Substitutions in a minibinder against a Longispora Uma2 family endonuclease

The target is a Uma2 family endonuclease from Longispora, and the sequence used here may represent just one domain of it. The binder is an 86-residue miniprotein. The structures are models and the outcomes are computed, so every effect on binding is a prediction, not a measurement.

Target sequence: MTTGWTDALAADARDAQTLRRILADPTNPEVYPDSIPHELVNGAIIVTPPAGPTHGSLLVLLGTHLRRQVPRDLWLGIDTWLYLDRQNHPAPDLMLCPRPDSEMKRPAEALLVLEILSPATADRDRGEKRAVYARHAIPSYLIVDPEPLTITELRLDGETYVERQSATAPGIFTTEAPCPLTINLGSLARELAAW

Starting binder sequence: MTKEQKIKLAKVLAKAYYIEQRELYGDDDYDNPGVTAIQFSPNDDGSNKVKVKVNPNGDGFDDFDDDDFDDDDENSEIYDVVFYPA

Backbone model:
Amino acid sequence: MTTGWTDALAADARDAQTLRRILADPTNPEVYPDSIPHELVNGAIIVTPPAGPTHGSLLVLLGTHLRRQVPRDLWLGIDTWLYLDRQNHPAPDLMLCPRPDSEMKRPAEALLVLEILSPATADRDRGEKRAVYARHAIPSYLIVDPEPLTITELRLDGETYVERQSATAPGIFTTEAPCPLTINLGSLARELAAW
Amino acid sequence: MTKEQKIKLAKVLAKAYYIEQRELYGDDDYDNPGVTAIQFSPNDDGSNKVKVKVNPNGDGFDDFDDDDFDDDDENSEIYDVVFYPA
Repeated sequence: MTTGWTDALAADARDAQTLRRILADPTNPEVYPDSIPHELVNGAIIVTPPAGPTHGSLLVLLGTHLRRQVPRDLWLGIDTWLYLDRQNHPAPDLMLCPRPDSEMKRPAEALLVLEILSPATADRDRGEKRAVYARHAIPSYLIVDPEPLTITELRLDGETYVERQSATAPGIFTTEAPCPLTINLGSLARELAAW
Repeated sequence: MTKEQKIKLAKVLAKAYYIEQRELYGDDDYDNPGVTAIQFSPNDDGSNKVKVKVNPNGDGFDDFDDDDFDDDDENSEIYDVVFYPA
């Protein structure tokens, strides 16, 4: 009995911690800190408000189109922490990575990350996050601007990203890495407008 | 969010991150960390930064002073929590 939480639970410390999580309000950040949206970027804990409806709709549409084309041995993650190092746990809007070994582990590498720009995030996505992703050798970084709808592909070349292409609606974005992917931006823009 | 809500949330996030990082990376044992210093700073871009000092052996009680970031304590950590506007 080495901690202040022995009063609430007389059982195993792991059981005590689990019971506390179950009994507490899951929206209460004092008990469920994992329920608080945040990212860790270069040691700073970054809290942003929820994205607007256009961001969410675009993410669903991109996820749907990419999921159909991605091989089954890659996991498509949405808004999930990517555990790159002690100072960097970003939550890319979308990522493609090898499947985790177990449900208790989080992805620690990615073959592709994708960020949808918003005014609150654009500078970090083009700056700090770009550098973090390159430093951790993520081969492909897609930046999506919703207005005008544009996908810019950054490819890792040595230790930094170089822009390989940029496609704007109604154009077509294609790439071969990490697997063959095609996104018809004209169709995507029409789907977004009809949403 | 108010300043007070941001400070409260920043304390929770810093303590939770401190614990999670030790569990993920297997570093040191810790014993019920507590917050020993907080500083709130509004930034020119409209974000607010809350600097939080966490003592790993604080028995879970937050006992902090805005000025107490003079940190020679081994194993204490300082976290920046940055809140962006809507």

The site on the target centers on a strand running from Ala44 to Val47, with the stretch from Glu30 to Leu40, Arg86, His89 and Arg124 around it. The starting binder pairs its third strand with that strand through backbone hydrogen bonds, while its first helix lies across the target's Pro33, Ile36 and Ile45 and reaches Arg86. Each variant is compared with its parent, the best design up to that point.

1. Lysine 6 to leucine, together with asparagine 43 to aspartate, leaves predicted binding about where it was. These positions, in the binder's first helix and first strand, make no steady contact with the target before or after. The pose shifts without benefit, and the starting design remains the parent.

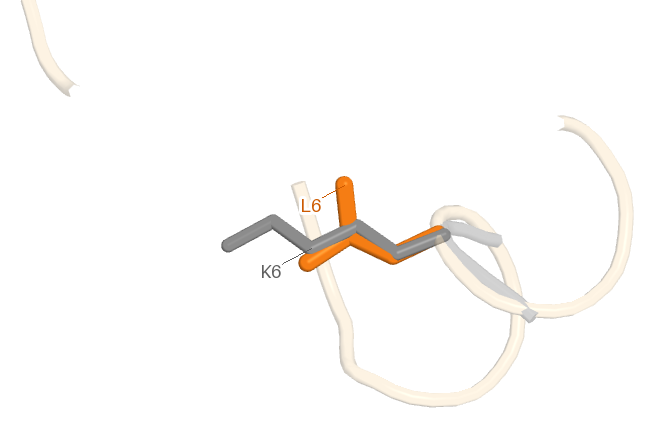
Lysine 6 to leucine, with the old binder laid onto the new pose, the old side chain gray and the new one orange; target residues, blue in these close-ups, are too distant to appear here. The close-ups each come from a single predicted structure, whose polar contacts are dashed; the description keeps to bonds found in a majority of the models.

2. With lysine 8 to arginine and valine 82 to proline, the variant ranks far worse and cannot be placed reliably on the target. The binder's Lys8 forms a salt bridge with the target's Glu30, which arginine could in principle keep. Its Val82 hydrogen-bonds through the backbone to the target's Ile45 and Val47. Proline has no amide hydrogen to donate, making it the likelier culprit, though neither substitution is tested alone.

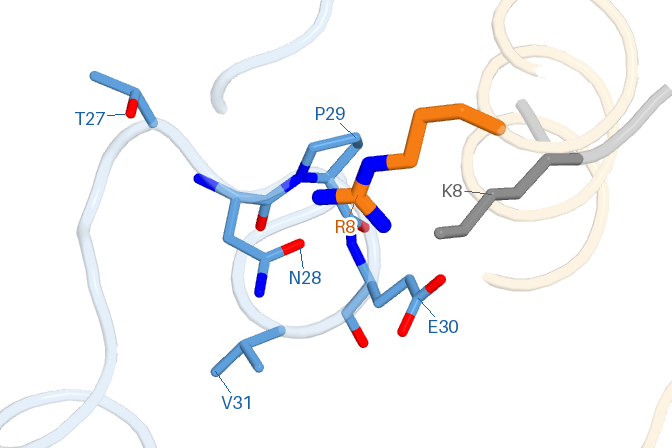
Lysine 8 to arginine, laid onto the parent's pose, near the target's Pro29, Glu30 and Val31.

3. Glutamate 20 to alanine with aspartate 80 to histidine makes a much poorer predicted binder, again without a dependable pose. In the parent's first helix, Glu20 sits near the like-charged Asp34 of the target, while Asp80 in the third strand makes a backbone hydrogen bond to the target's Ile45. Removing a repulsion ought to help, and histidine keeps the backbone groups, so these contacts do not explain the loss.

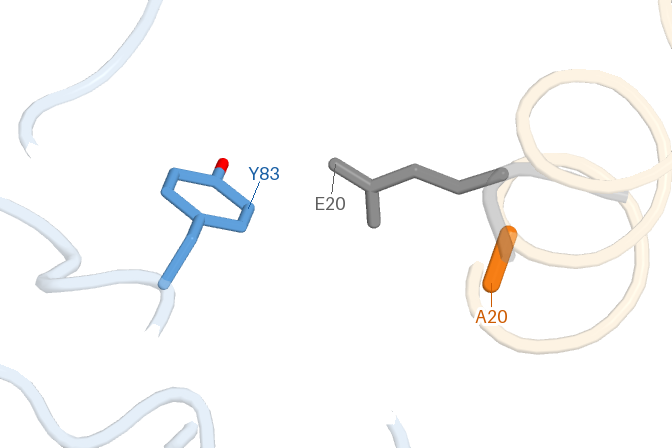
Glutamate 20 to alanine, laid onto the parent's pose, beside the target's Tyr83.

4. Tyrosine 84 to phenylalanine has essentially no predicted effect. Just past the binder's third strand, either ring rests against the target's Ile46, Thr48 and Arg124, and the backbone hydrogen bond to Val47 persists. The hydroxyl appears dispensable, and the parent stays as it is.

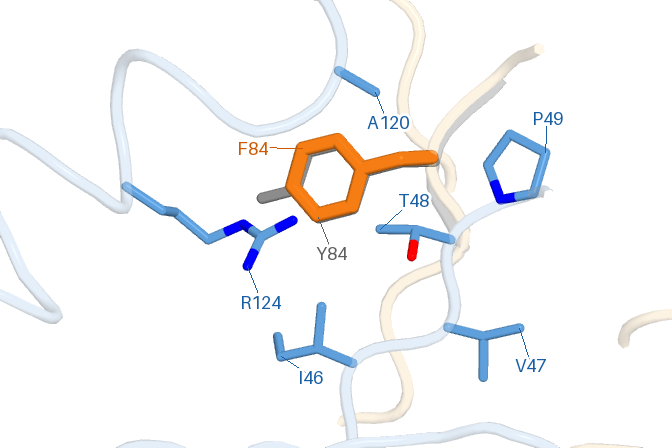
Tyrosine 84 to phenylalanine among the target's Ile46, Val47, Thr48 and Arg124.

5. For glutamate 20 to methionine, the predicted effect is strongly negative, and no credible pose emerges. This single substitution removes the charge near the target's Asp34, so that apparent clash is a poor guide. The glutamate may support the binder's helix or its placement, but the contacts do not show how.

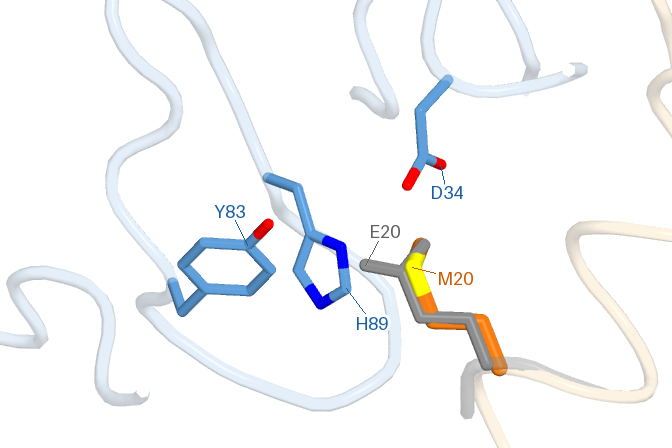
Glutamate 20 to methionine, laid onto the parent's pose, near the target's Asp34, Tyr83 and His89.

6. Leucine 13 to valine weakens the modelled interaction. From the first helix, leucine reaches the target's Ile36, His38 and Ile45, whereas valine touches only Ile45, in a shifted pose. The shorter side chain probably underfills this largely hydrophobic patch, and its beta branch is also less suited to a helix.

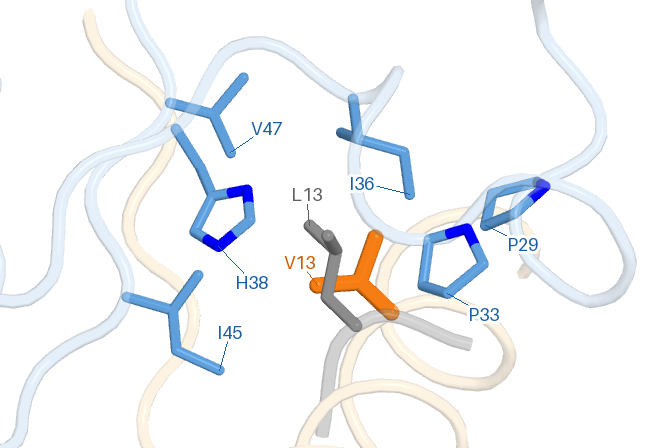
Leucine 13 to valine, facing the target's Ile36, His38 and Ile45.

7. The variant carrying phenylalanine 83 to tryptophan is inferior by the score. Both rings lie against the target's Val47 from the binder's third strand. The larger indole finds no new partner and may fit less comfortably, although the contacts reveal no specific defect.

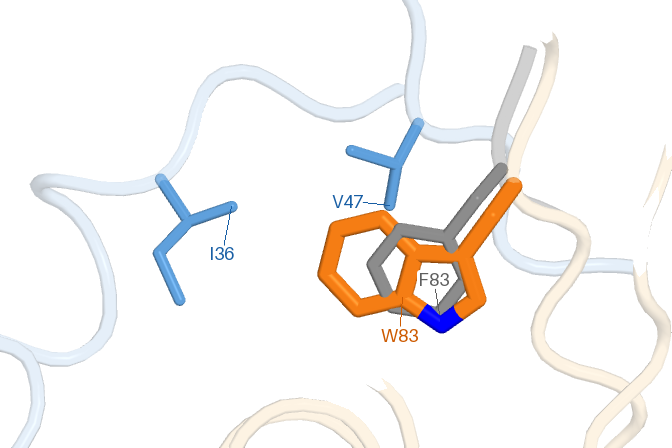
Phenylalanine 83 to tryptophan beside the target's Ile36 and Val47.

8. Aspartate 80 to tyrosine gives a better predicted binder, which becomes the parent. The backbone hydrogen bond to the target's Ile45 is unchanged, and the ring gains no steady contact. As the pose shifts, the binder's Gln21 loses its hydrogen bond to the backbone of the target's Arg86, and its Tyr79 leaves Ile45. Tyrosine's preference for strands might help, but the contacts leave the gain unexplained.

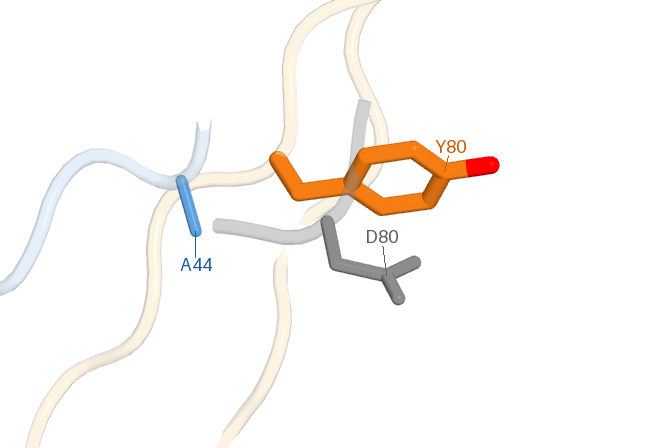
Aspartate 80 to tyrosine next to the target's Ala44.

9. Combining tyrosine 25 to glutamate with tyrosine 79 to leucine makes the modelled interaction much weaker. At the end of the first helix, Tyr25 leans on the target's Arg86; glutamate only grazes it and forms no salt bridge. Leu79 merely brushes the target's Ile45, where Tyr79 had no steady contact. The pose moves, and the binder's Tyr17 loses its hydrogen bond to His38 and its packing against His38 and Ile45. That may be the real cost, and either substitution could cause it.

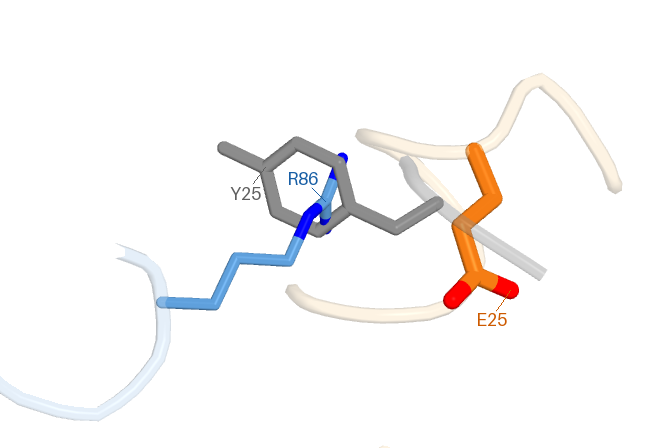
Tyrosine 25 to glutamate near the target's Arg86, with the old binder laid onto the new pose.

10. Leucine 13 to glutamine plus tyrosine 17 to tryptophan ranks far worse. Gln13 keeps leucine's contacts with the target's Ile36 and Ile45 and adds hydrogen bonds to His38 and the Ile36 backbone. Trp17 retains the target's Leu40 and Ile45 and reaches His89, but gives up Pro33 and tyrosine's hydrogen bond to His38. In the shifted pose, the binder's Leu24 and Tyr25 also gain contacts. Burying an amide and enlarging the neighboring ring may cost more than these additions repay.

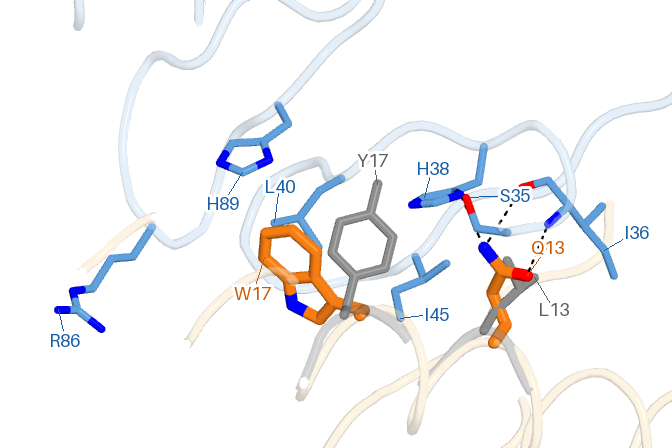
Tyrosine 17 to tryptophan and leucine 13 to glutamine near the target's Ile36, His38, Leu40 and Ile45, with the old binder laid onto the new pose.

11. Valine 12 to isoleucine yields a poorer predicted binder. This first-helix valine only skims the target's Ile36, and isoleucine has no steady partner at all. The binder shifts, gaining hydrogen bonds from Gln21 to the target's Arg86 backbone and from Tyr25 to His89, but losing the one between its Tyr17 and His38. The extra carbon seems to act indirectly, through the seating of the helix.

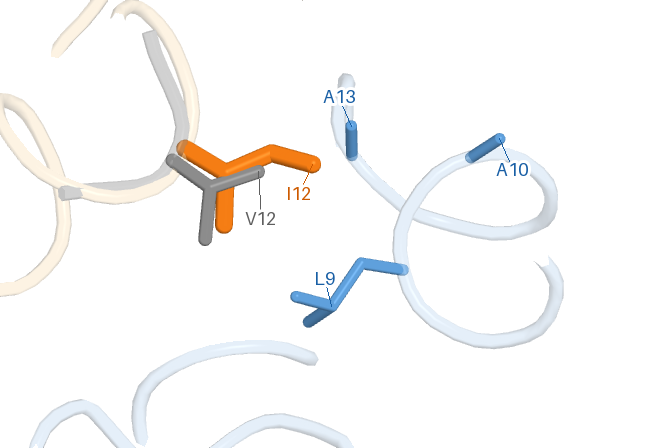
Valine 12 to isoleucine near the target's Leu9, Ala10 and Ala13, with the old binder laid onto the new pose.

12. When tyrosine 17 to phenylalanine accompanies glutamate 20 to aspartate, the variant is far inferior by the score and has no trustworthy pose. The parent's Tyr17 nestles among the target's Pro33, His38, Leu40 and Ile45 and hydrogen-bonds to His38, which phenylalanine's ring cannot do. Its Glu20 only lightly meets Pro33, but aspartate is shorter and less favorable in a helix. Either change could be responsible.

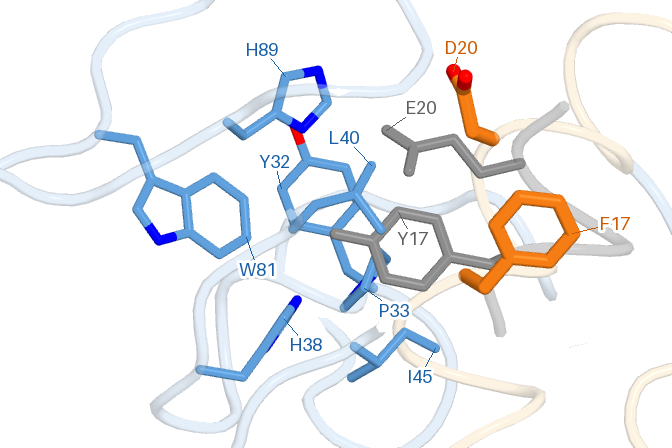
Tyrosine 17 to phenylalanine and glutamate 20 to aspartate, laid onto the parent's pose, near the target's Pro33, His38, Leu40 and Ile45.

13. The predicted effect of alanine 16 to isoleucine with glutamate 20 to leucine is strongly negative. Ala16 sits against the target's Pro33, whereas Ile16, in an altered pose, meets the target's Trp5 and Leu23 instead. Leu20 loses even glutamate's light touch on Pro33. Bulk at position 16 may push the helix off the proline, although replacing Glu20 could be enough by itself.

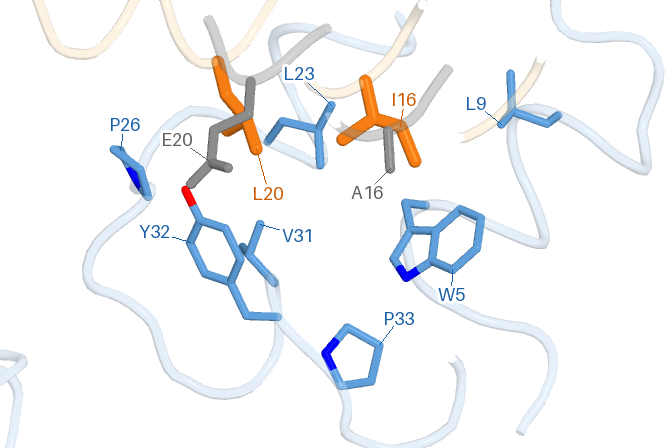
Alanine 16 to isoleucine and glutamate 20 to leucine, with the target's Trp5, Leu23 and Pro33.

14. With tyrosine 25 to aspartate and tyrosine 80 to aspartate, the modelled interaction gets stronger, and this variant becomes the parent. Asp25 replaces ring packing with a salt bridge to the target's Arg86, while position 80 keeps its backbone bond to Ile45. The pose adjusts, bringing the binder's Tyr17 against the target's His89. Since position 80 has reverted, Asp25 is the only difference from the starting design and accounts for the gain over it. Charge pairing is the probable reason, though the glutamate in variant 9 suggests that geometry or context matters too.

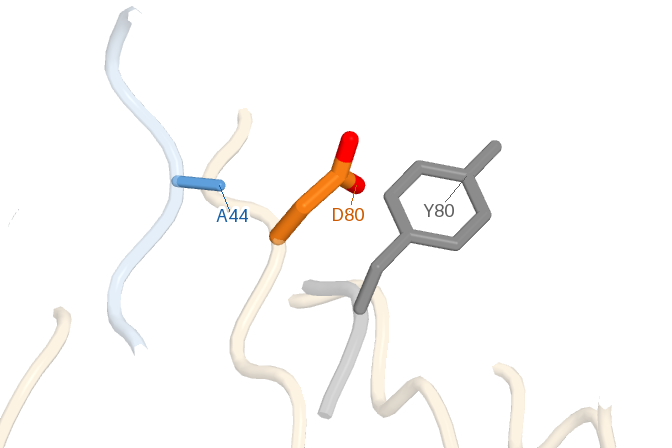
Tyrosine 80 to aspartate next to the target's Ala44.

15. Alanine 16 to methionine, paired with valine 82 to tyrosine, ranks worse. Met16 spreads from the target's Pro33 onto Val31, Tyr32 and Ile36. Tyr82 preserves the strand pairing and the contact with Ile46 and adds the target's Ala44. In the shifted pose, the binder's Tyr84 also meets Ala120 and hydrogen-bonds to Arg124. These added contacts do not explain the decline; one or both larger side chains may crowd the interface.

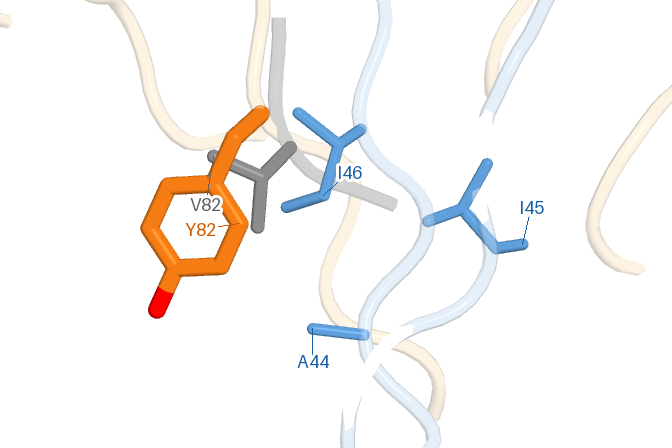
Valine 82 to tyrosine against the target's Ala44, Ile45 and Ile46.

16. Tyrosine 84 to isoleucine is superior by the score and is kept. The parent's tyrosine lies against the target's Ile46 and Arg124. With a shift in pose, isoleucine lets go of Arg124 and settles among Ile46, Val47, Thr48, Pro49 and Ala120, keeping the backbone hydrogen bond to Val47. Since phenylalanine earlier made no difference, the benefit probably comes from a compact, branched shape more than from losing the hydroxyl.

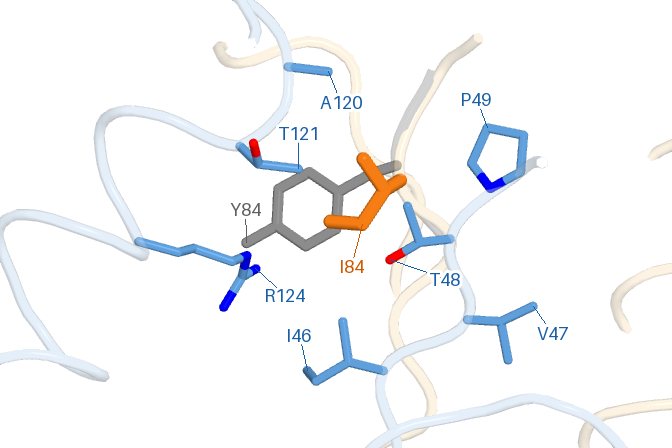
Tyrosine 84 to isoleucine among the target's Ile46, Val47, Thr48, Pro49, Ala120 and Arg124.

Variant 16 is the best design overall. It ranks far better than the start and has a confidently modelled interface, yet differs only by tyrosine 25 to aspartate and tyrosine 84 to isoleucine.

Final binder sequence: MTKEQKIKLAKVLAKAYYIEQRELDGDDDYDNPGVTAIQFSPNDDGSNKVKVKVNPNGDGFDDFDDDDFDDDDENSEIYDVVFIPA

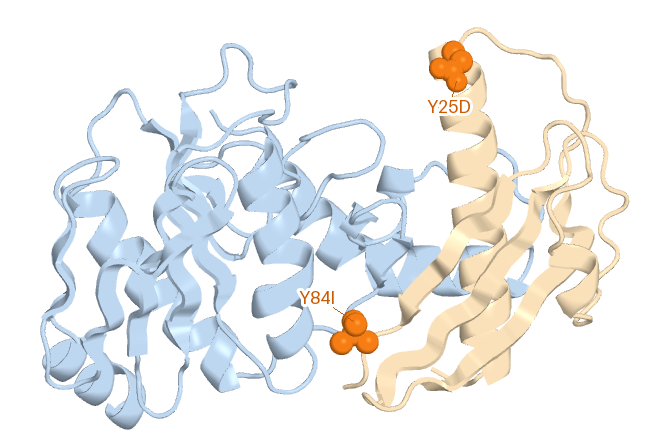
The final complex, with the target pale blue, the binder pale orange and the side chains that differ from the start as orange spheres.

For this target, the predictions favor a binder that pairs its backbone with the target's Ile45 and Val47 through positions 80, 82 and 84. That strand does well with valine at 82, phenylalanine rather than tryptophan at 83, and isoleucine rather than an aromatic ring at 84. Position 80 accepts aspartate or tyrosine, and proline is best kept out of the paired segment.

On the binder's helix, the models favor Leu13 against the target's Ile36 and Ile45, valine over isoleucine at 12, and Asp25 opposite the target's Arg86. They also support keeping a small Ala16 against Pro33 and a Tyr17 that hydrogen-bonds to His38 and His89, though these positions were only changed alongside others. Glu20 is worth retaining despite its modest contacts, as every variant replacing it ranks far worse. Avoid adding bulk merely to collect contacts, because several variants that gain them are poorer predicted binders.